# Designing a minibinder for a Chitinophagaceae coat protein

The target is a coat protein from Chitinophagaceae.

Target sequence: MGRIRKGVLGGFSGTVGTVVGSNWKGIEYMRSLPTIKKKRISSQKQLQQQARFAVANRFIRSMSDLYMLTYDDPAANETGVNSALSDVLKRAVVGTYPSFSILYNLVYVSRGSLHNASTANATAEAGAVIRFNWVNTEGSIGKESPNDRVILVAYSSEFNRAVYRKGALRSALTDTLSVPGFVGESLHTWITFLSEDEQDYADSLYTGQIDIQV

Starting binder sequence: MEEAKKALREAYKKIKNASFEVMMDLGNEEAEEKRDKLLEELVEVVIKKVPEEKKEKLLKVILEHLEGKYGEYFGFIMNKEEFMEKIEEILS

Predicted structure:
């Protein structure tokens, strides 16, 4: 504590006590922050949040390169990874301590203002291939273009590994994702789109869990 | 009033990022000290730039993000939109 921290409290006029006194709780709490006192002791609430954070962070790191692009907000002083991590923590982490897990149908792998497809599906094909098919949204003027590019994402919760690829144009209505290292796995899948100028994305659409075939 | 909103948004972003750094490296005292210093800076913005009659409301919001439902600092990770909405509501 010492005199070195005077800058926050000691830099005020002789009326600082009066102004600060009306909201003293915030300042007293800062002075009592337990960085010195509780290095090895965590409250039950802290343990729960640490466990939730660990589950979400492990998932986000499996596709951090993707999230740096798809959750990037130039106006925010925050990485796309951290933005996506907050979103997963809020939307998709479920359970009770110590058994937290992710509901992948509540996960976004991208966010933005483009419209996604009106419907989409994913199906297994031979040779460790996932086939995606989609239907464009009729009448979505200015929010979708035939020249948008599809982005296909697959994720293995067992291996904590993802495969993703920028693929065909939106107008193609179909594309594939090759996942040869995942034969015998069940992969969660999403589809999203990237504008031609690469400045905007759609909110991603979950397309289910797909058993990968030889 | 726009100056105060801008300063609060900037300070919030810094403390949120520092809170992530602490959670990614639990037990790192330097990261914890950085986060704690940024909380002091956020409180100082309230004291210096916010009208007297509105200070208590904002400090209460800061305390809720610090200690609230989720525990120590985790509110800054979870509640970005709530903080920004409260700034607009209180300082409008």
């Amino acid at each position: 504590m010492g005199r070195i921290r005077k800058g926050v409290l000691g830099g005020f006029s002789g009326t600082v006590g009066t102004v600060v006194g009306s909201n003293w709780k915030g300042i007293e709490y800062m002075r009592s922050l337990p960085t010195i006192k509780k290095k090895r002791i965590s409250s039950q609430k802290q343990l729960q949040q640490q466990a939730r954070f660990a589950v979400a962070n492990r998932f986000i790191r499996s596709m951090s390169d993707l999230y740096m692009l798809t959750y990037d907000d130039p106006a925010a002083n925050e990485t796309g990874v951290n933005s996506a991590l907050s979103d997963v923590l809020k939307r998709a982490v479920v359970g009770t301590y110590p058994s937290f897990s992710i509901l992948y149908n509540l996960v976004y792998v991208s966010r933005g203002s483009l419209h996604n497809a009106s419907t989409a599906n994913a199906t297994a094909e031979a040779g460790a291939v996932i086939r995606f098919n989609w239907v464009n949204t009729e009448g979505s003027i200015g929010k979708e273009s035939p020249n948008d590019r599809v982005i296909l994402v697959a994720y293995s919760s067992e291996f904590n590994r993802a495969v993703y690829r920028k693929g065909a144009l939106r107008s193609a209505l179909t594309d594939t994702l090759s996942v040869p290292g995942f034969v015998g796995e069940s992969l969660h899948t999403w589809i999203t789109f990237l504008s031609e100028d690469e400045q905007d994305y759609a909110d991603s659409l979950y397309t289910g869990q797909i058993d990968i075939q030889v | 009033m726009e100056e105060a909103k801008k300063a609060l948004r900037e300070a919030y972003k810094k403390i949120k990022n520092a809170s992530f750094e602490v959670m990614m490296d639990l037990g790192n005292e330097e990261a914890e000290e950085k986060r704690d210093k940024l909380l002091e800076e956020l409180v100082e913005v309230v004291i210096k730039k916010v009208p007297e009659e509105k200070k208590e409301k904002l400090l209460k919001v800061i305390l809720e993000h610090l200690e609230g439902k989720y525990g120590e600092y985790f509110g800054f990770i979870m509640n970005k939109e709530e903080f920004m909405e409260k700034i607009e509501e209180i300082l409008s």

All structures here are computed models, and the binding outcomes drawn from them are predictions, not measurements.

## Mutant 1

Problem: What does the loop mutation L26F do to the starting binder?

Solution: It is predicted to be helpful, and this mutant becomes the incumbent, the design to build on and beat. Both side chains rest against target Q50. The broader ring may cover that glutamine better, although the binder also repositions.

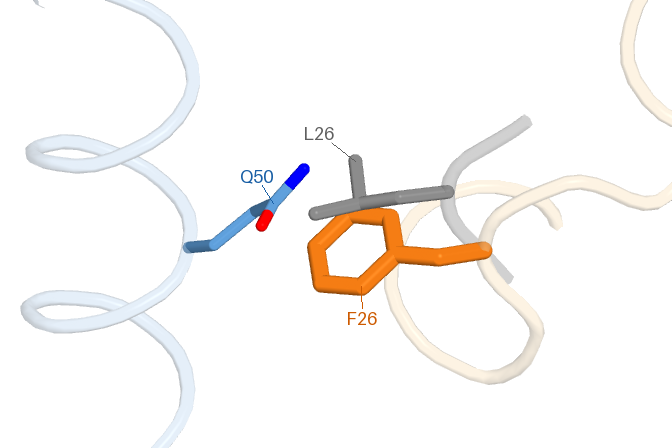
Binder mutation L26F, with the old side chain in gray, the new one in orange and target Q50 in blue. Here and below, any dashes link polar atoms that lie close in one sampled model; the text follows the consensus of the predictions, so the two can differ.

## Mutant 2

Problem: How do the loop mutations F26E and V50I fare together?

Solution: They bring a large predicted loss. Binder E26 still lies against target Q50, while binder position 50 has no lasting contact before or after. Partly burying a charge in place of a ring could be costly, but V50I may share the blame.

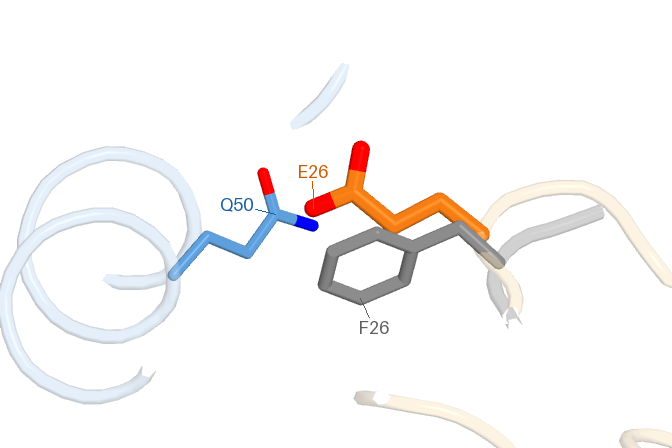
Binder mutation F26E beside target Q50.

## Mutant 3

Problem: What follows from E33Q and D36Y in helix 2?

Solution: The mutant ranks far lower than the incumbent. Neither original residue has a steady partner on the target, and the mutant cannot be placed reliably. Two negative charges go and a bulky ring arrives, but the contacts do not explain the result.

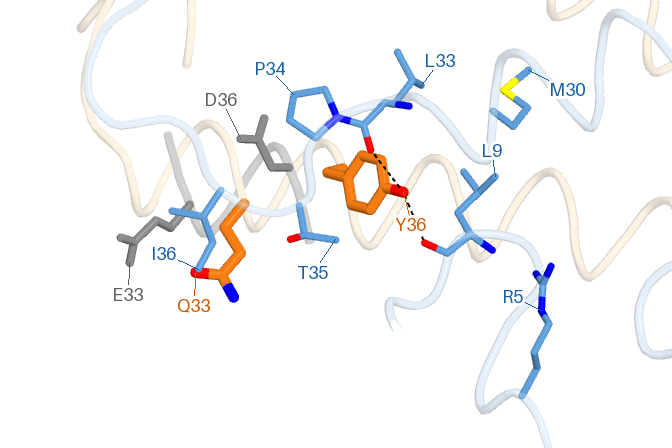
Binder mutations D36Y and E33Q, with target residues including R5, L9, M30 and L33.

## Mutant 4

Problem: Where does F26Y in the loop, paired with L63I in helix 3, rank?

Solution: It ranks much lower. Binder Y26 stays against target Q50 and adds hydrogen bonds to it and to Q46. Binder I63 meets target Y29 and M30, where leucine only grazed M30. As the binder moves, however, its K16, Y70 and M78 lose interactions with target S86, Q49 and K90, respectively, which may outweigh the additions.

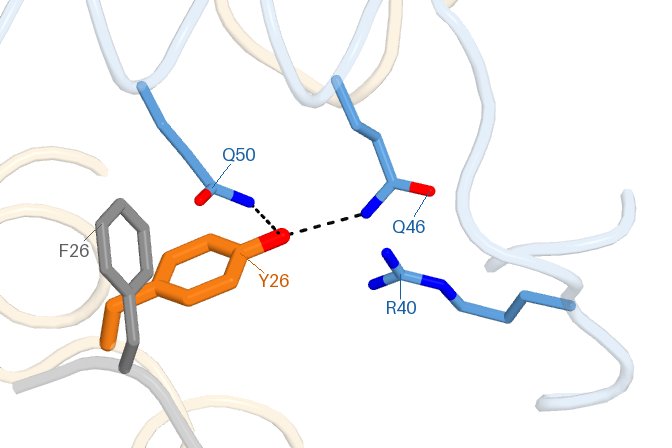
Binder mutation F26Y with target R40, Q46 and Q50.

## Mutant 5

Problem: What happens when helix 1 takes N17Y and F20Y?

Solution: The pair is predicted to be very harmful, and no dependable complex emerges. Binder N17 only brushed target N77, E78 and N82, whereas binder F20 sat against target F53, N82 and L85. That largely nonpolar patch may not accommodate a hydroxyl from position 20, though added bulk at 17 could also matter.

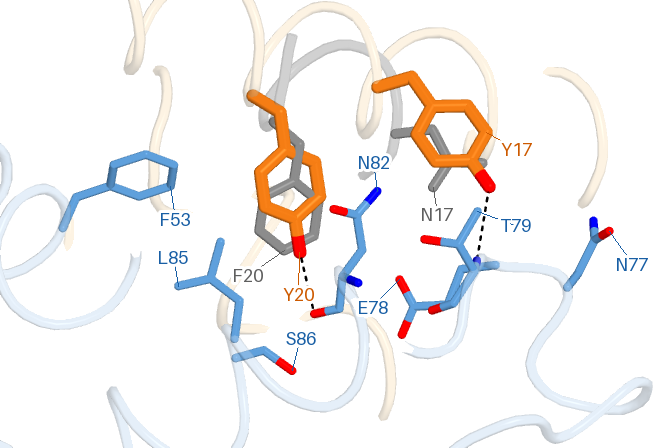
Binder mutations F20Y and N17Y, with target residues including F53, N77, N82 and L85.

## Mutant 6

Problem: How does the binder respond to L63P in helix 3 and Y70F in a loop?

Solution: The predicted loss is large, and the binder's placement becomes uncertain. Binder L63 scarcely reached target M30, while binder Y70 lay against target R52 and made a backbone hydrogen bond with Q49. Proline may disrupt helix 3, but its effect cannot be separated from removing the tyrosine hydroxyl.

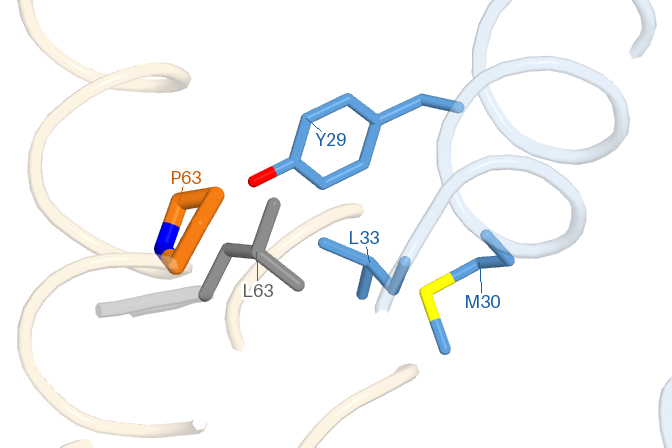
Binder mutation L63P with target Y29, M30 and L33.

## Mutant 7

Problem: What is the effect of E40Q in helix 2 with G68A in a loop?

Solution: This mutant ranks far lower. Binder E40 and G68 made only glancing contact with target V8 and K45, respectively, and the new complex is too uncertain to interpret. The loop may need a backbone shape that glycine adopts more easily, but neither mutation is tested alone.

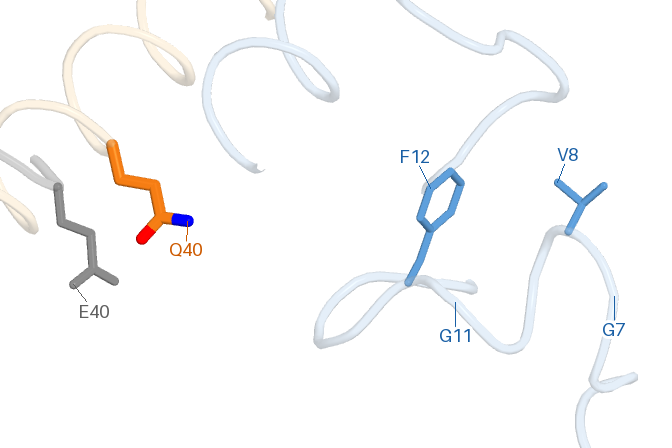
Binder mutation E40Q with target G7, V8, G11 and F12.

## Mutant 8

Problem: What comes of E44Y in helix 2 plus K80M in helix 5?

Solution: The result is a large predicted loss. Binder position 44 has no stable contact either way, and K80M gives up faint contact with target A76 and E78. Elsewhere, binder K16, M23 and M24 each lose some packing. Removing a positive charge near acidic target E78 may contribute.

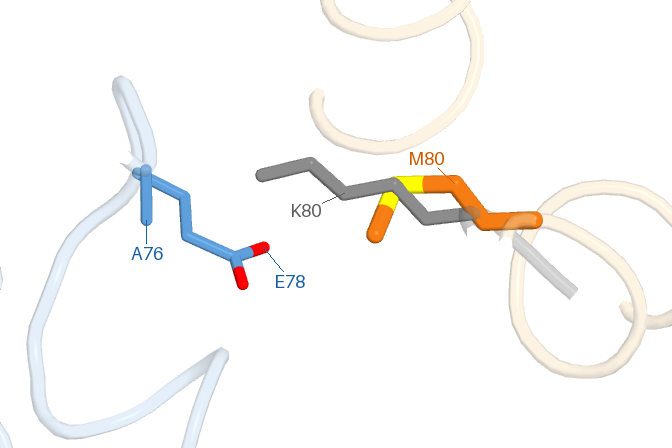
Binder mutation K80M with target A76 and E78.

## Mutant 9

Problem: How do M24Y in helix 1 and F74M in helix 4 compare with the incumbent?

Solution: They give a predicted gain, and both join L26F in the incumbent. Binder M24 touched target F53 and N57; the tyrosine lies against target F53 and L85 and hydrogen bonds to N82. A ring with a polar tip plausibly suits this nonpolar patch bordered by an amide.

Flexible binder M74 keeps the phenylalanine's contacts with target Q49 and F53, adding R52, L89 and a backbone hydrogen bond with Q49. Either mutation, or both, could account for the gain.

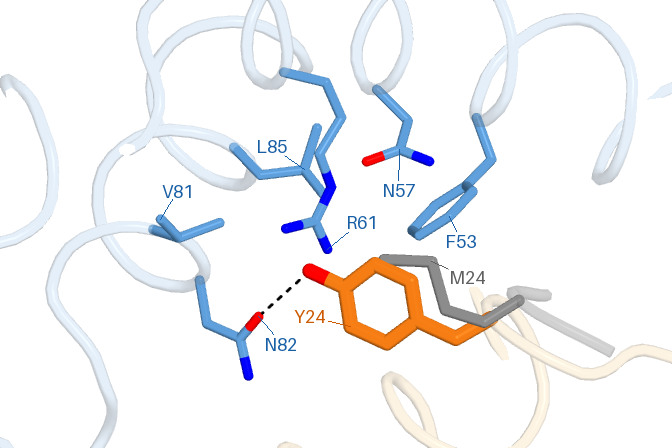
Binder mutation M24Y, with target residues including F53, N57, N82 and L85.

## Mutant 10

Problem: What does shortening a loop side chain through E72D do?

Solution: It is predicted to be harmful. Binder E72 hydrogen bonded to target Q46, whereas aspartate merely touches it. With the charge unchanged, shorter reach is a likely cause. The binder also resettles, and its K16 and N17 lose hydrogen bonds to target S86 and N77.

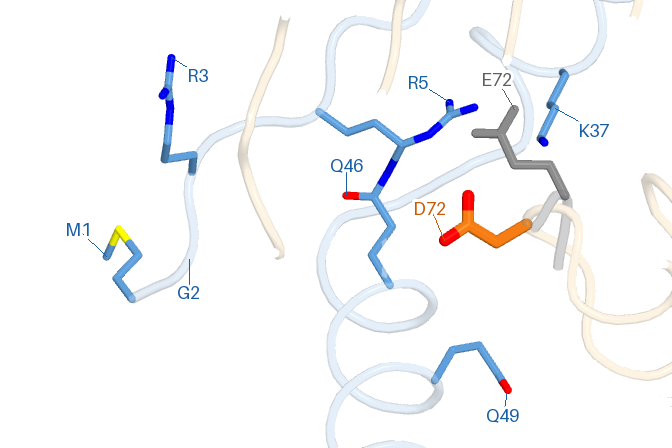
Binder mutation E72D, with target residues including K37, Q46 and Q49.

## Mutant 11

Problem: How does E40Y in helix 2 fare?

Solution: It is predicted to be harmless, ranking about level, so the incumbent stays. Neither side chain engages the target consistently, which may explain the tolerance. Other contacts are traded, with binder Y70 moving from target R52 to Q49.

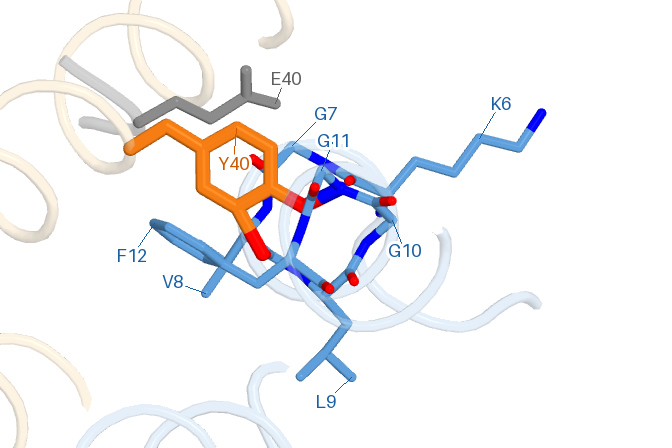
Binder mutation E40Y alongside target residues K6 through F12.

## Mutant 12

Problem: What results from the loop reversion F26L together with L59F in helix 3?

Solution: The mutant ranks lower. Binder L26 keeps target Q50 but loses Q46, and L59F exchanges target F12 and W24 for I27 and M30. The loss agrees with the preference for phenylalanine over leucine in mutant 1, leaving the effect of L59F unclear.

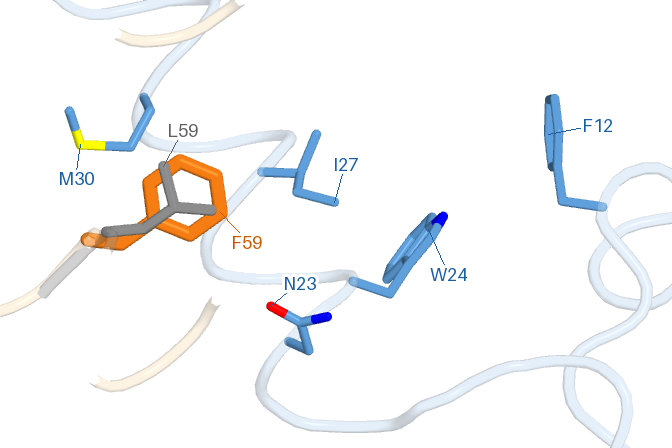
Binder mutation L59F, with target residues including F12, W24, I27 and M30.

## Mutant 13

Problem: What do the neighboring mutations M23G and Y24E do in helix 1?

Solution: They are predicted to be strongly harmful. Binder position 23 trades side-chain contact with target Q49 and F53 for a backbone hydrogen bond with Q50. Binder E24 still touches target F53, but swaps L85 and N82 for a hydrogen bond to N57 and a salt bridge with R61. These polar links may not repay the lost nonpolar surface, and glycine may also loosen the helix.

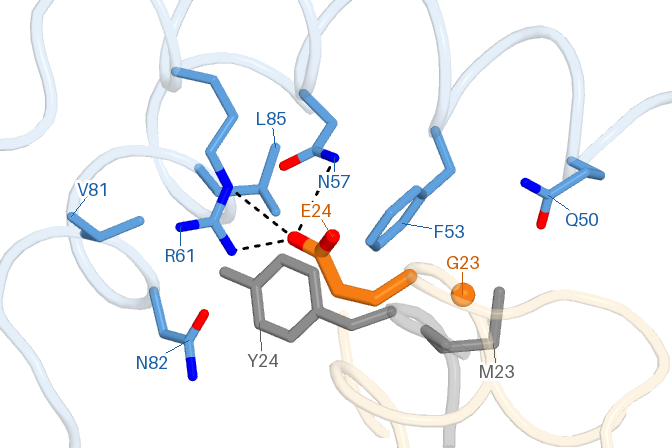
Binder mutations Y24E and M23G, with target residues including Q50, F53, N57 and R61.

## Mutant 14

Problem: Where do L63A in helix 3 and I77V in helix 4 leave the design?

Solution: It ranks higher, and the incumbent takes both mutations. Binder L63 lay against target G26 and Y29, while alanine has no persistent contact. Binder I77 skimmed target F53, S86 and L89, while V77 makes a backbone hydrogen bond with S86. Smaller side chains may let the binder seat better, and its K16 regains packing against target E78, but neither mutation can be credited alone.

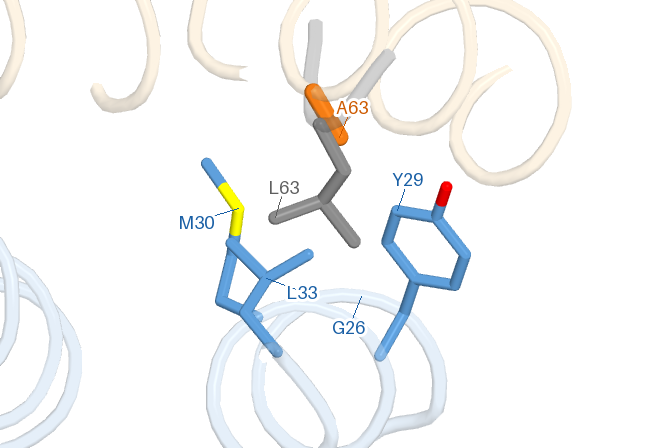
Binder mutation L63A with target G26, Y29, M30 and L33.

## Mutant 15

Problem: What happens with E33Y in helix 2 and V77Y in helix 4?

Solution: A large predicted loss follows. Binder position 33 still has no regular partner. Binder Y77 keeps the backbone bond with target S86, contacts Q49, F53 and L89, and hydrogen bonds to Q49, while binder M74 loses its packing against that glutamine. The ring may crowd this region, but the contacts do not clearly explain so steep a drop.

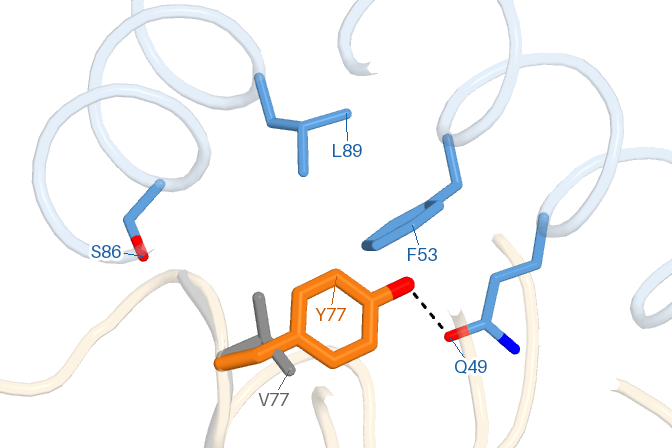
Binder mutation V77Y with target Q49, F53, S86 and L89.

## Mutant 16

Problem: How does reversing a loop charge with K69D affect the design?

Solution: It ranks far lower. Binder K69 only grazed target K45, and aspartate holds no steady contact, although opposite charges might be expected to attract. The binder moves, and its K16 loses the hydrogen bond to target S86. The effect may be indirect, since local contacts do not account for it.

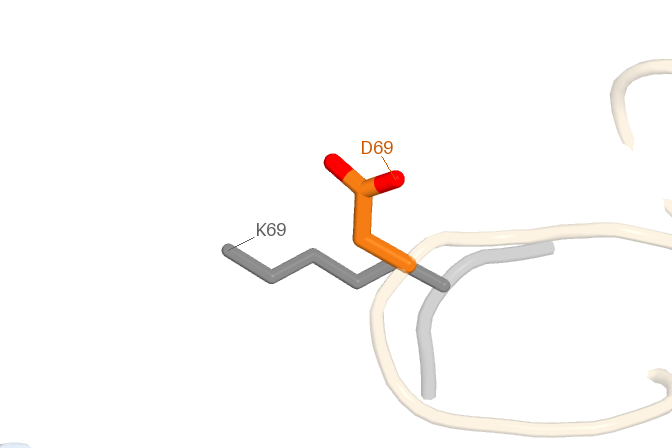
Binder mutation K69D, with no target residue near enough to draw.

## Mutant 17

Problem: What does D36A do in helix 2?

Solution: It is predicted to be harmful, so the incumbent stands. Binder D36 rested against target I4 and hydrogen bonded to its backbone, and alanine does neither. The carboxylate probably provides an anchor that new contacts from binder M23 and Y73 to target Q49 do not replace.

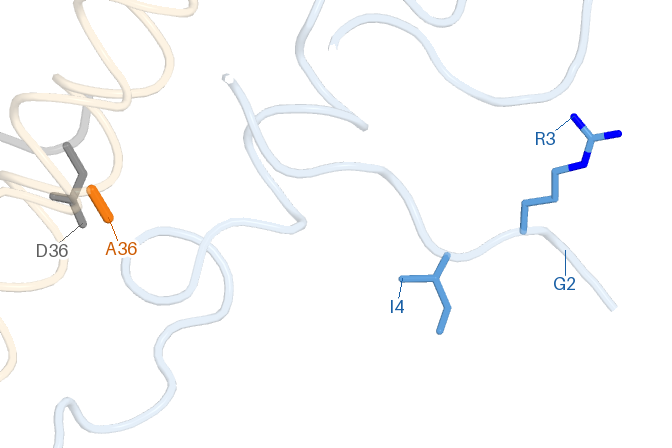
Binder mutation D36A with target G2, R3 and I4.

## The best design

Mutant 14 is the best overall, carrying M24Y, L26F, L63A, F74M and I77V. It ranks far higher than the starting binder, and its interface is predicted with confidence.

Final binder sequence: MEEAKKALREAYKKIKNASFEVMYDFGNEEAEEKRDKLLEELVEVVIKKVPEEKKEKLLKVIAEHLEGKYGEYMGFVMNKEEFMEKIEEILS

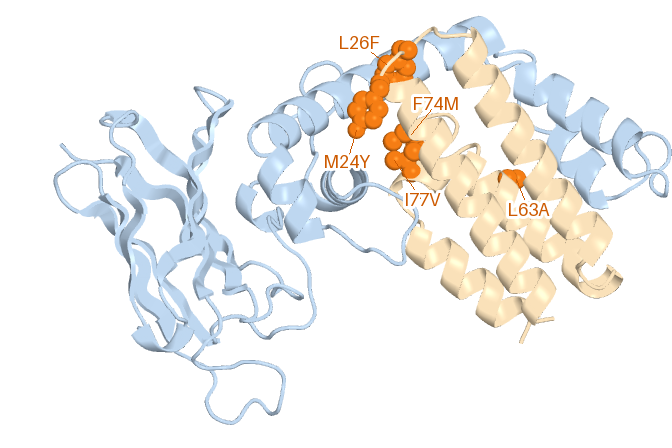
The whole final complex, with the target in pale blue, the binder in pale orange and side chains changed from the start as orange spheres.

## What this target wants from a binder

The predictions favor nonpolar cover around target F53 and L85, supplied by binder F20, M23 and Y24, with the tyrosine also hydrogen bonding to target N82. Beside target Q50, they prefer phenylalanine to leucine at binder position 26. In helix 4, the favored design sets M74 against target Q49 and M78 against target L89 and K90. It has small side chains at binder positions 63 and 77, a benefit seen only as a pair. Binder L59 and Y70 add packing against target W24 and R52.

Polar links surround this modeled core. Single mutations support aspartate at binder position 36, by the backbone of target I4, glutamate over aspartate at 72, and lysine over aspartate at 69. Binder K16 pairs with target E78 and S86, binder N17 with the backbone of target N77, and binder E82 with target K90.

The predictions disfavor mutants carrying glutamate at binder position 24 or 26, tyrosine at 20, 26 or 77, or helix-weakening residues at 23 or 63, though each comes with a second mutation. Several of these add hydrogen bonds and still rank far lower, so a new contact needs to be weighed against those it displaces.